Scientist: How does a nanobody grip a surface where acidic side chains and exposed backbone surround a few hydrophobic residues? That is the problem posed by this site on a DUF952 domain-containing protein from Nitriliruptor.

The target sequence is: MLVEQPVTPILHIAVATEWEAAGSSYAPPAFTEDGFVHCSAPHQIATVADARFAGREDLVVLTIDSTRLTAPVVWEDLADEGQQFPHVYGPIDRTAVLEARPYRPGPDGRFPRPL

The starting nanobody is: QVQLVESGGGPVEAGGSLRLSCAASGRTGGIYMMAWFRQAPGKEREFLSVLFLDNDETSIADSVKGRFTMSRDPAKITVYLQMNGLKPEDTAVYYCAATSYSGGGGGPPRRNGRDWGQGTQVTVSS

In silico complex, binder last:
Amino acid sequence: MLVEQPVTPILHIAVATEWEAAGSSYAPPAFTEDGFVHCSAPHQIATVADARFAGREDLVVLTIDSTRLTAPVVWEDLADEGQQFPHVYGPIDRTAVLEARPYRPGPDGRFPRPL
Amino acid sequence: QVQLVESGGGPVEAGGSLRLSCAASGRTGGIYMMAWFRQAPGKEREFLSVLFLDNDETSIADSVKGRFTMSRDPAKITVYLQMNGLKPEDTAVYYCAATSYSGGGGGPPRRNGRDWGQGTQVTVSS
């Protein structure tokens, strides 16, 4: 069913094989230490990708409907970077993931904005 | 500045129960969530549970789901971790953390500080 109201998705960069191996829910390895899954708004994700995943070609970007998550989504700036990022305090249910698309640098070596 | 004091740790036999407390004091008006972590000897810190103060929502790590429960005192900034069915592998220092908005009532918060307690030791004997 097409949603008539705007839905602002949040995005997560995952290692493709880790996403593919997950069962009904997904969390990256860092979740055990952090207590949350680090996500990004669409305007944030390319910068995050360039800073943290330079040169990686084994990634997917997950498009997540935050209204389908059972875990709390908190916008916060824990790393004191001057902007807030959405953090999901629990594993990501597969039913909340609208799309998983390969995500790799473009010809100039920088990640494109997926949305 | 927020100060966090954990209490309620100690020795306990396997299968037993403990209830940990974490009391927040100082500039507590900006706290919006409190959480429990633990660190066993030689291991990385492990997230256990979080509670959001505005609506009492909680999330519990799968490793302790069904055995540990987080709650709070409705009258003050104090959270609890009820630990049942304790096992020797639960032996660790247990830490409380609080996350606060750093700004006042002005513009949107751009920084979220996280404060940590000193920890309380839980030792589970077999």

Colleague: It must cover the greasy parts while satisfying the polar groups it buries. All structures and outcomes here are computed, with no experimental check. Numbering runs sequentially along each chain, without an antibody scheme.

Scientist: Binder Y32, in CDR1, lies against target V74 and hydrogen-bonds to target E76. Is Y32I harmful or helpful to the complex?

Colleague: Very harmful, in the prediction. The mutant finds no reliable binding position, probably because isoleucine offers neither the ring nor the hydroxyl. We keep the starting design.

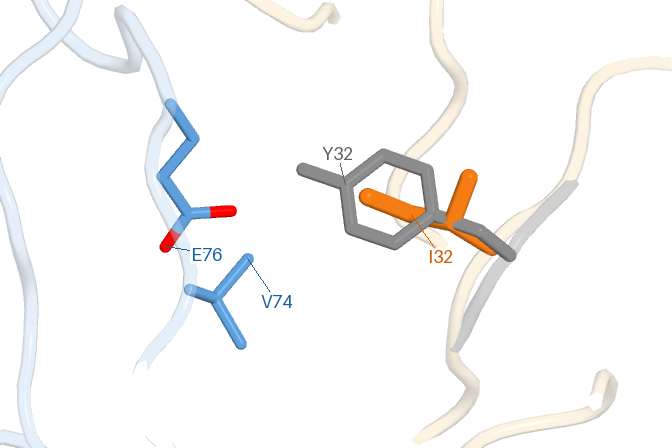
Y32I overlaid on the earlier pose near target V74 and E76, with the old side chain gray, the new one orange and target residues blue. Here and below, any dashes link polar atoms that lie close in one sampled model; the text follows the consensus of the predictions, so the two can differ.

Scientist: In CDR2, binder E57 rests on target P72. Does E57Q weaken the interaction?

Colleague: No, it is predicted to tighten. Glutamine keeps that contact and adds a hydrogen bond to the backbone of target T70. Its amide can donate where a carboxylate cannot, and shedding negative charge may also suit this acidic target. This becomes the working design.

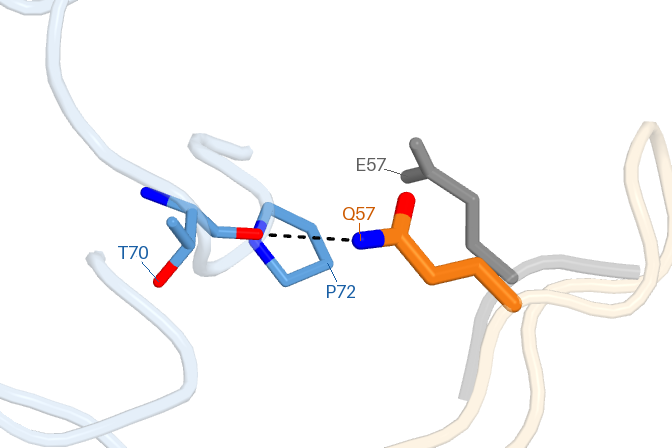
E57Q beside target T70 and P72.

Scientist: Binder T99, in CDR3, only grazes target E76 and L78. Is the T99E mutant a weaker or stronger partner?

Colleague: Much weaker, the prediction suggests, with no dependable placement. The longer, negative side chain would probably repel target E76. T99 stays.

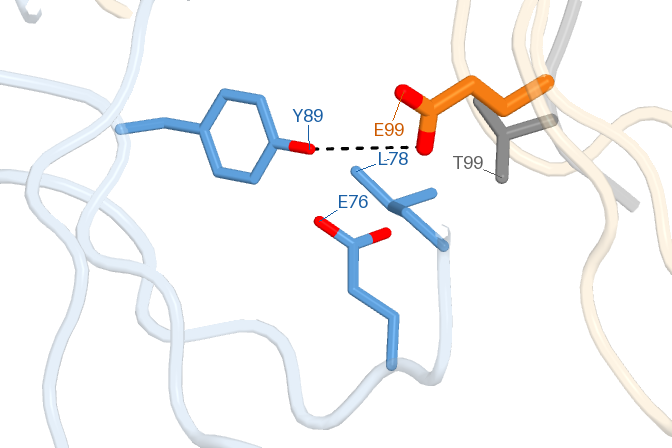
T99E with target E76, L78 and Y89.

Scientist: Binder Q57 now touches target P72 and bonds to the T70 backbone. Does Q57M hurt or help?

Colleague: It is predicted to hurt. Methionine still meets target P72, but the hydrogen bond disappears. Neither it nor glutamate has a side-chain donor, which may be why glutamine beats both. We keep Q57.

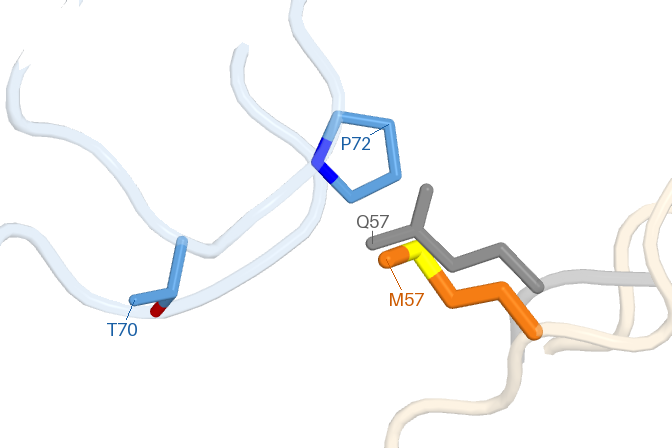
Q57M beside target T70 and P72.

Scientist: Binder R114, in CDR3, hydrogen-bonds to target Y89. Does R114I weaken the interaction?

Colleague: Yes, severely, as modelled, and the complex has no convincing arrangement. Isoleucine lacks arginine's reach, donors and positive charge, any of which could matter. R114 stays.

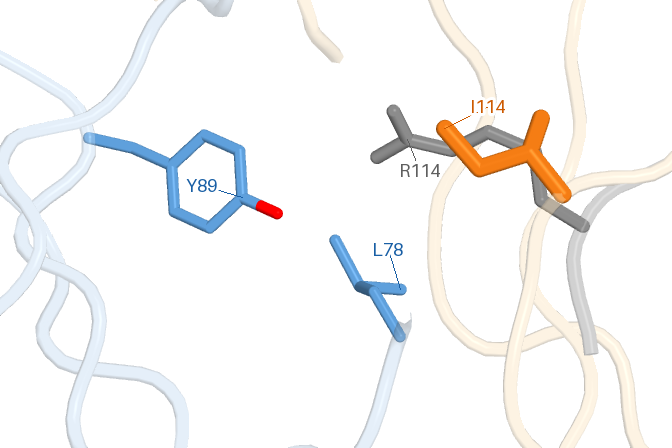
R114I overlaid on the earlier pose near target L78 and Y89.

Scientist: R114N puts a polar amide in place of that same partner for target Y89. Weaker or stronger?

Colleague: Far weaker, by prediction. Asparagine holds no lasting contact with the target, so polarity alone seems insufficient. It is probably too short, and it is uncharged. We leave it behind.

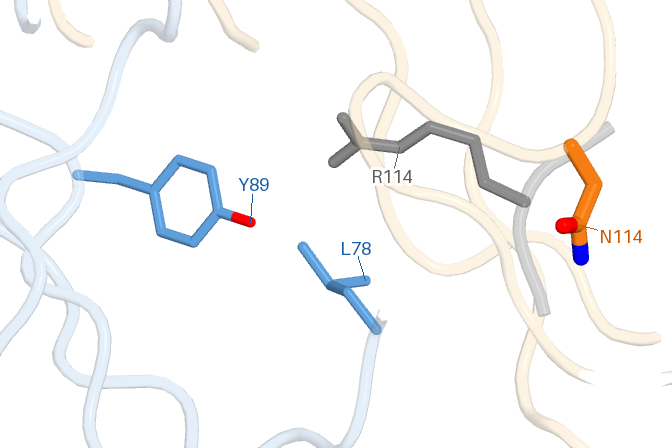
R114N near target L78 and Y89.

Scientist: Binder S59, in CDR2, hydrogen-bonds to the backbone of target Y89. Is S59D harmful or helpful?

Colleague: The prediction is strongly harmful, leaving the binder's position uncertain. Aspartate probably forces a larger, charged group against backbone, where giving up its water is costly. S59 stays.

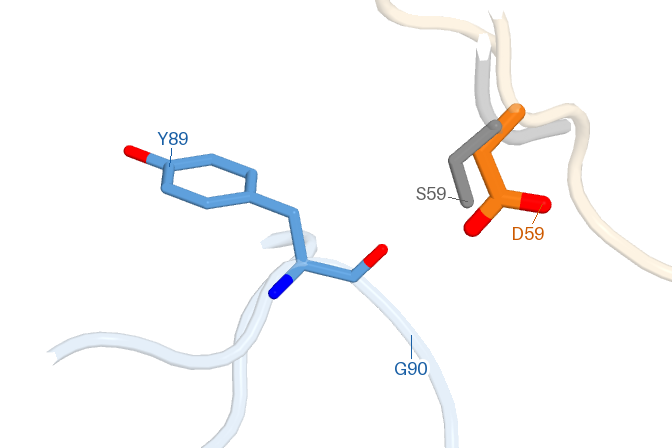
S59D beside target Y89 and G90.

Scientist: In the working design, binder N112 of CDR3 just brushes target D77 and L78. Does N112L weaken the interaction?

Colleague: Yes, a large loss is predicted, and no credible binding mode emerges. Leucine might seem a match for target L78, but its branched, nonpolar bulk may fit poorly along this stretch. We drop it.

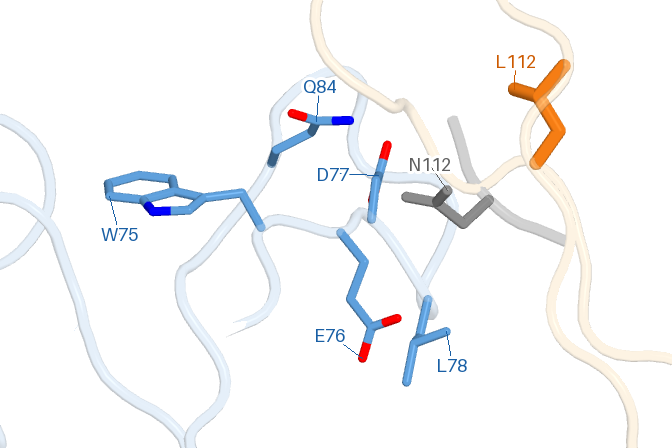
N112L overlaid on the earlier pose near target E76, D77 and L78.

Scientist: Back at binder R114 and its bond to target Y89, does R114Y make a weaker or stronger partner?

Colleague: A much weaker one, it appears from the prediction, with no settled orientation. Tyrosine is long and can donate a hydrogen bond, but it is stiff and neutral. With isoleucine and asparagine, that points to arginine's charge or flexible reach, so we retain it.

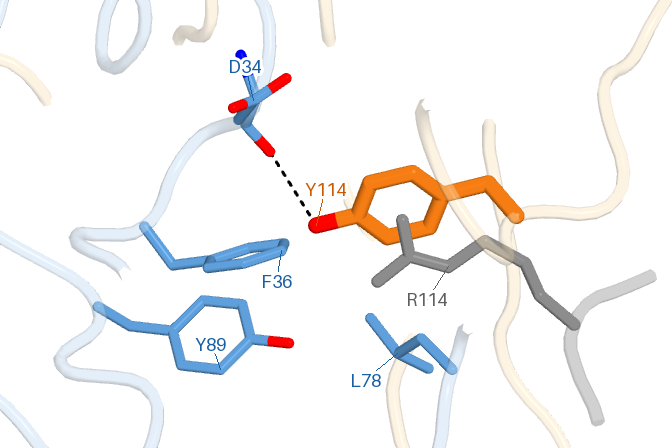
R114Y among target D34, F36, L78 and Y89.

Scientist: Y32F keeps the binder's ring that covers target V74, but removes the hydroxyl that bonds to E76. Harmful or helpful?

Colleague: Very harmful, as computed. The binder cannot be placed with confidence. Since only the hydroxyl differs, its bond to target E76 looks central. Y32 stays.

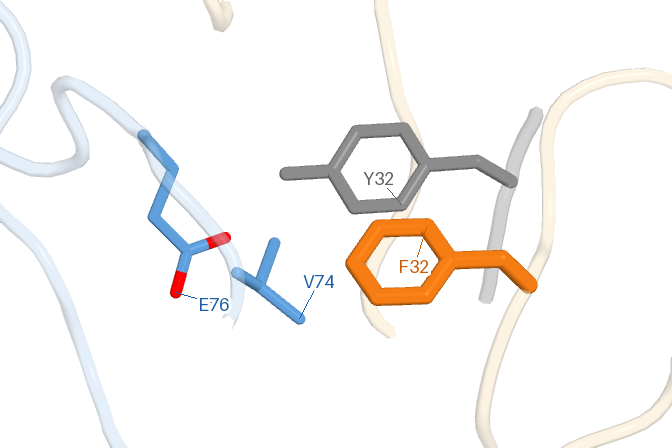
Y32F beside target V74 and E76.

Scientist: Does Y32L, at that same contact with target V74 and E76, weaken the interaction?

Colleague: Yes, sharply, in the prediction, again without a trustworthy pose. Like isoleucine and phenylalanine, leucine offers the target's carboxylate no partner, which is the likely common cause. We keep tyrosine.

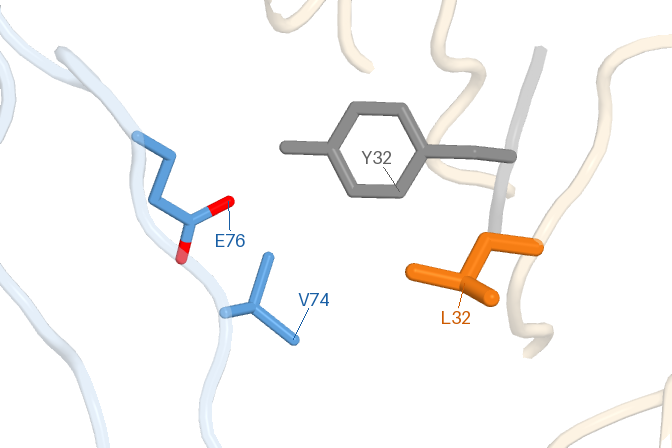
Y32L beside target V74 and E76.

Scientist: Binder F52, in CDR2, sits against target P72, V74 and Y89. Is the F52Y mutant a weaker or stronger partner?

Colleague: It is expected to be far weaker, and its docking is unresolved. The added hydroxyl may crowd this hydrophobic patch or end up buried without a partner. We discard it.

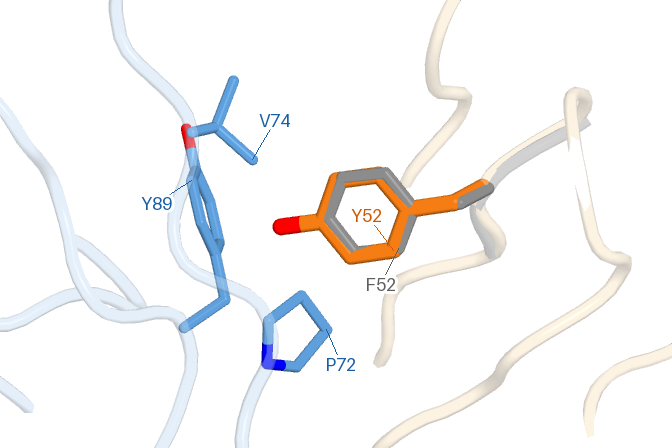
F52Y overlaid on the earlier pose near target P72, V74 and Y89.

Scientist: And is F52L, facing the same target P72, V74 and Y89, harmful or helpful?

Colleague: Helpful, according to the prediction. Leucine keeps target P72 and V74 but leaves Y89. Binder S59 gains contact with target P72, while framework residues E46 and F47 meet target T32 and F31, respectively. A smaller hydrophobic side chain may let the surfaces settle closer. The working design is now F52L/E57Q.

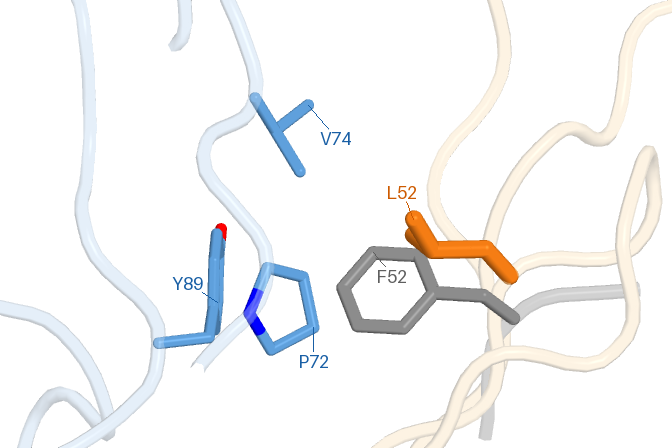
F52L with target P72, V74 and Y89.

Scientist: In this new background, binder T99 still only skims target E76 and L78. Does T99E weaken the interaction here?

Colleague: Yes, the predicted loss is again large. This time the glutamate is modelled close to target E76, supporting the idea of repulsion. A position that contributes little contact can still be a bad place for charge. T99 stays.

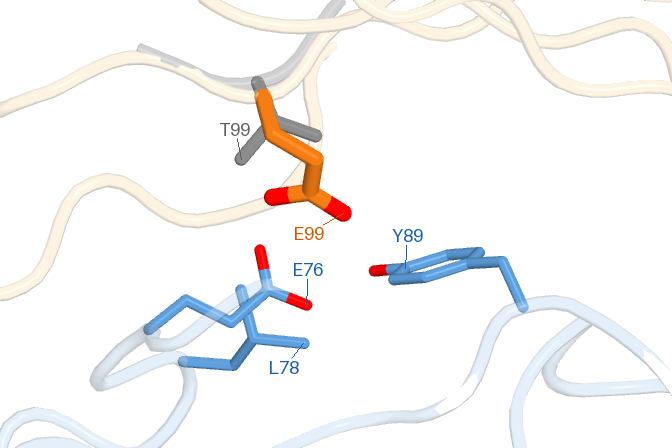
T99E near target E76, L78 and Y89.

Scientist: Binder N112 now lightly touches target D34 and L78. Is the N112S mutant weaker or stronger?

Colleague: Stronger, the prediction suggests. The backbone of S112 hydrogen-bonds to that of target D77. Nearby, binder P109 rests on target Q84, binder R110 makes a backbone hydrogen bond with that glutamine, and binder R111 regains the starting design's salt bridge to target D80. Binder R114 loses a bond to the target's D34 backbone. Serine's small size probably lets CDR3 lie closer than asparagine or leucine allows. N112S joins the working design.

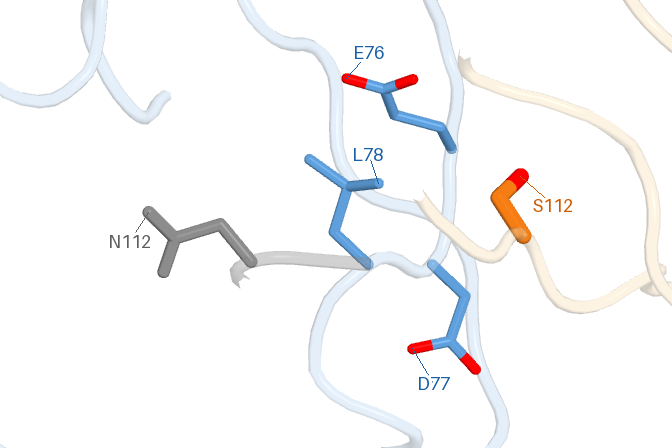
N112S near target E76, D77 and L78, with the old binder overlaid on the new pose.

Scientist: Binder Y32 still contacts target V74 and bonds to E76. Is Y32N harmful or helpful?

Colleague: It is predicted to be very harmful. Asparagine scarcely reaches target V74 and loses the E76 bond. Binder T99 takes up target E76, and binder F47 meets target Y89, but the binder's contacts with target F31 through F47, T32 through E46 and D77 through S112 vanish. A donor apparently needs tyrosine's reach, so Y32 stays.

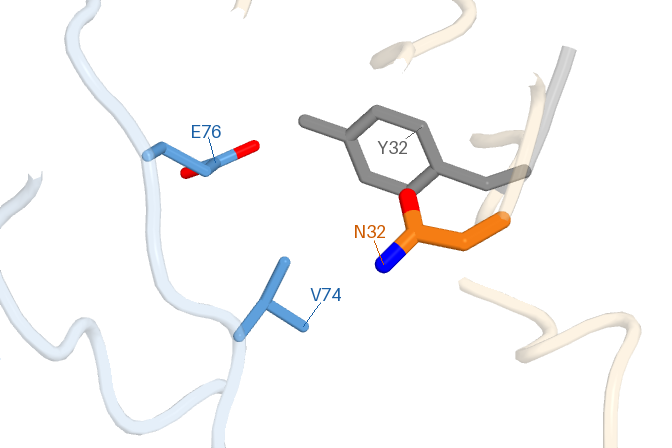
Y32N beside target V74 and E76.

Scientist: Does S59G, removing the binder side chain at the hydrogen bond to target Y89's backbone, weaken the interaction?

Colleague: No, the predicted interaction is essentially unaffected. Glycine only brushes target P72 and Y89, while binder P109 picks up target Q83. The bond seems dispensable, so aspartate's earlier penalty more likely came from charge or size. With no clear gain, S59 stays.

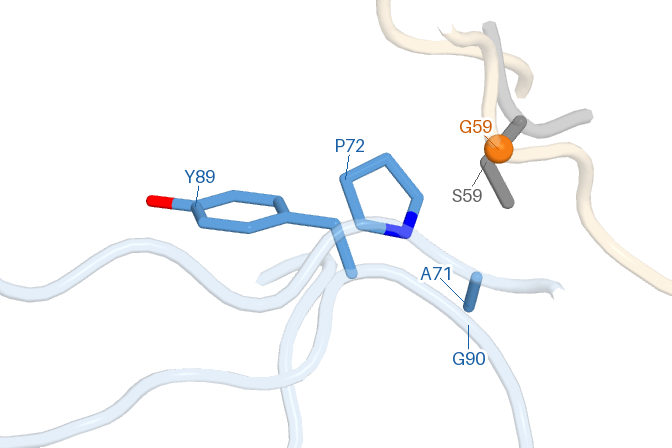
S59G with target A71, P72, Y89 and G90.

Scientist: Binder P109, in CDR3, leans on target Q84. Is the P109L mutant a weaker or stronger partner?

Colleague: Apparently neither, by prediction. Leucine gives up target Q84 and makes only glancing contact with G82, suggesting that this packing matters little. We keep proline.

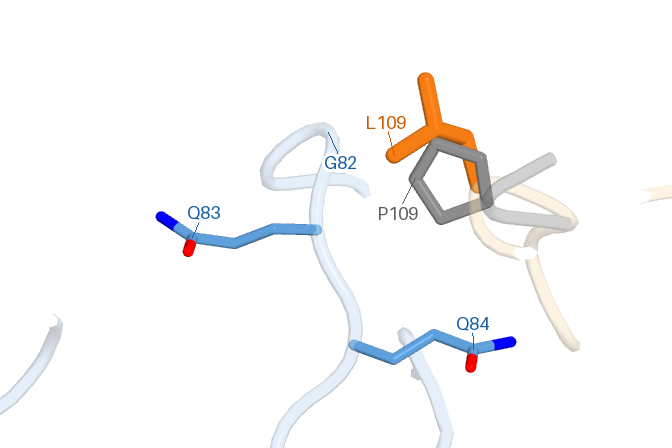
P109L near target G82, Q83 and Q84.

Scientist: Which design comes out best overall?

Colleague: F52L/E57Q/N112S, which is predicted to be far better than the start and has a confidently modelled interface.

Its sequence is: QVQLVESGGGPVEAGGSLRLSCAASGRTGGIYMMAWFRQAPGKEREFLSVLLLDNDQTSIADSVKGRFTMSRDPAKITVYLQMNGLKPEDTAVYYCAATSYSGGGGGPPRRSGRDWGQGTQVTVSS

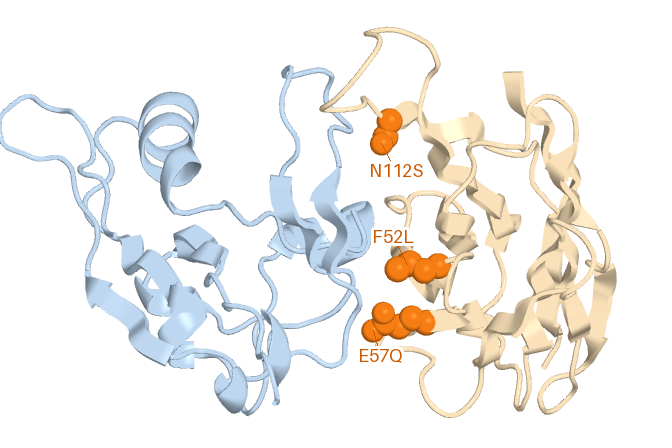
The final complex, with the target pale blue, the binder pale orange and the side chains that differ from the start as orange spheres.

Scientist: What does this target want from a binder?

Colleague: The predictions favor tyrosine at binder position 32, covering target V74 while donating to E76. They favor leucine over the aromatics tried at 52, against target P72 and V74, and glutamine at 57 for the target's T70 backbone. Small residues suit binder positions 59 and 112, with serine at 112 apparently letting CDR3 engage target D77, D80 and Q84. Arginine is worth keeping at binder 114, although it was varied only in an earlier design and has no steady contact in the final one.

Binder M33 and V50 cover target Y89, and framework residues 44, 46 and 47 meet the target around F31 to G35, but their preferences are untested. The predictions argue against acidic residues at binder 59 and 99, extra bulk at 52 and 112, and giving up the long hydrogen-bond donor at 32.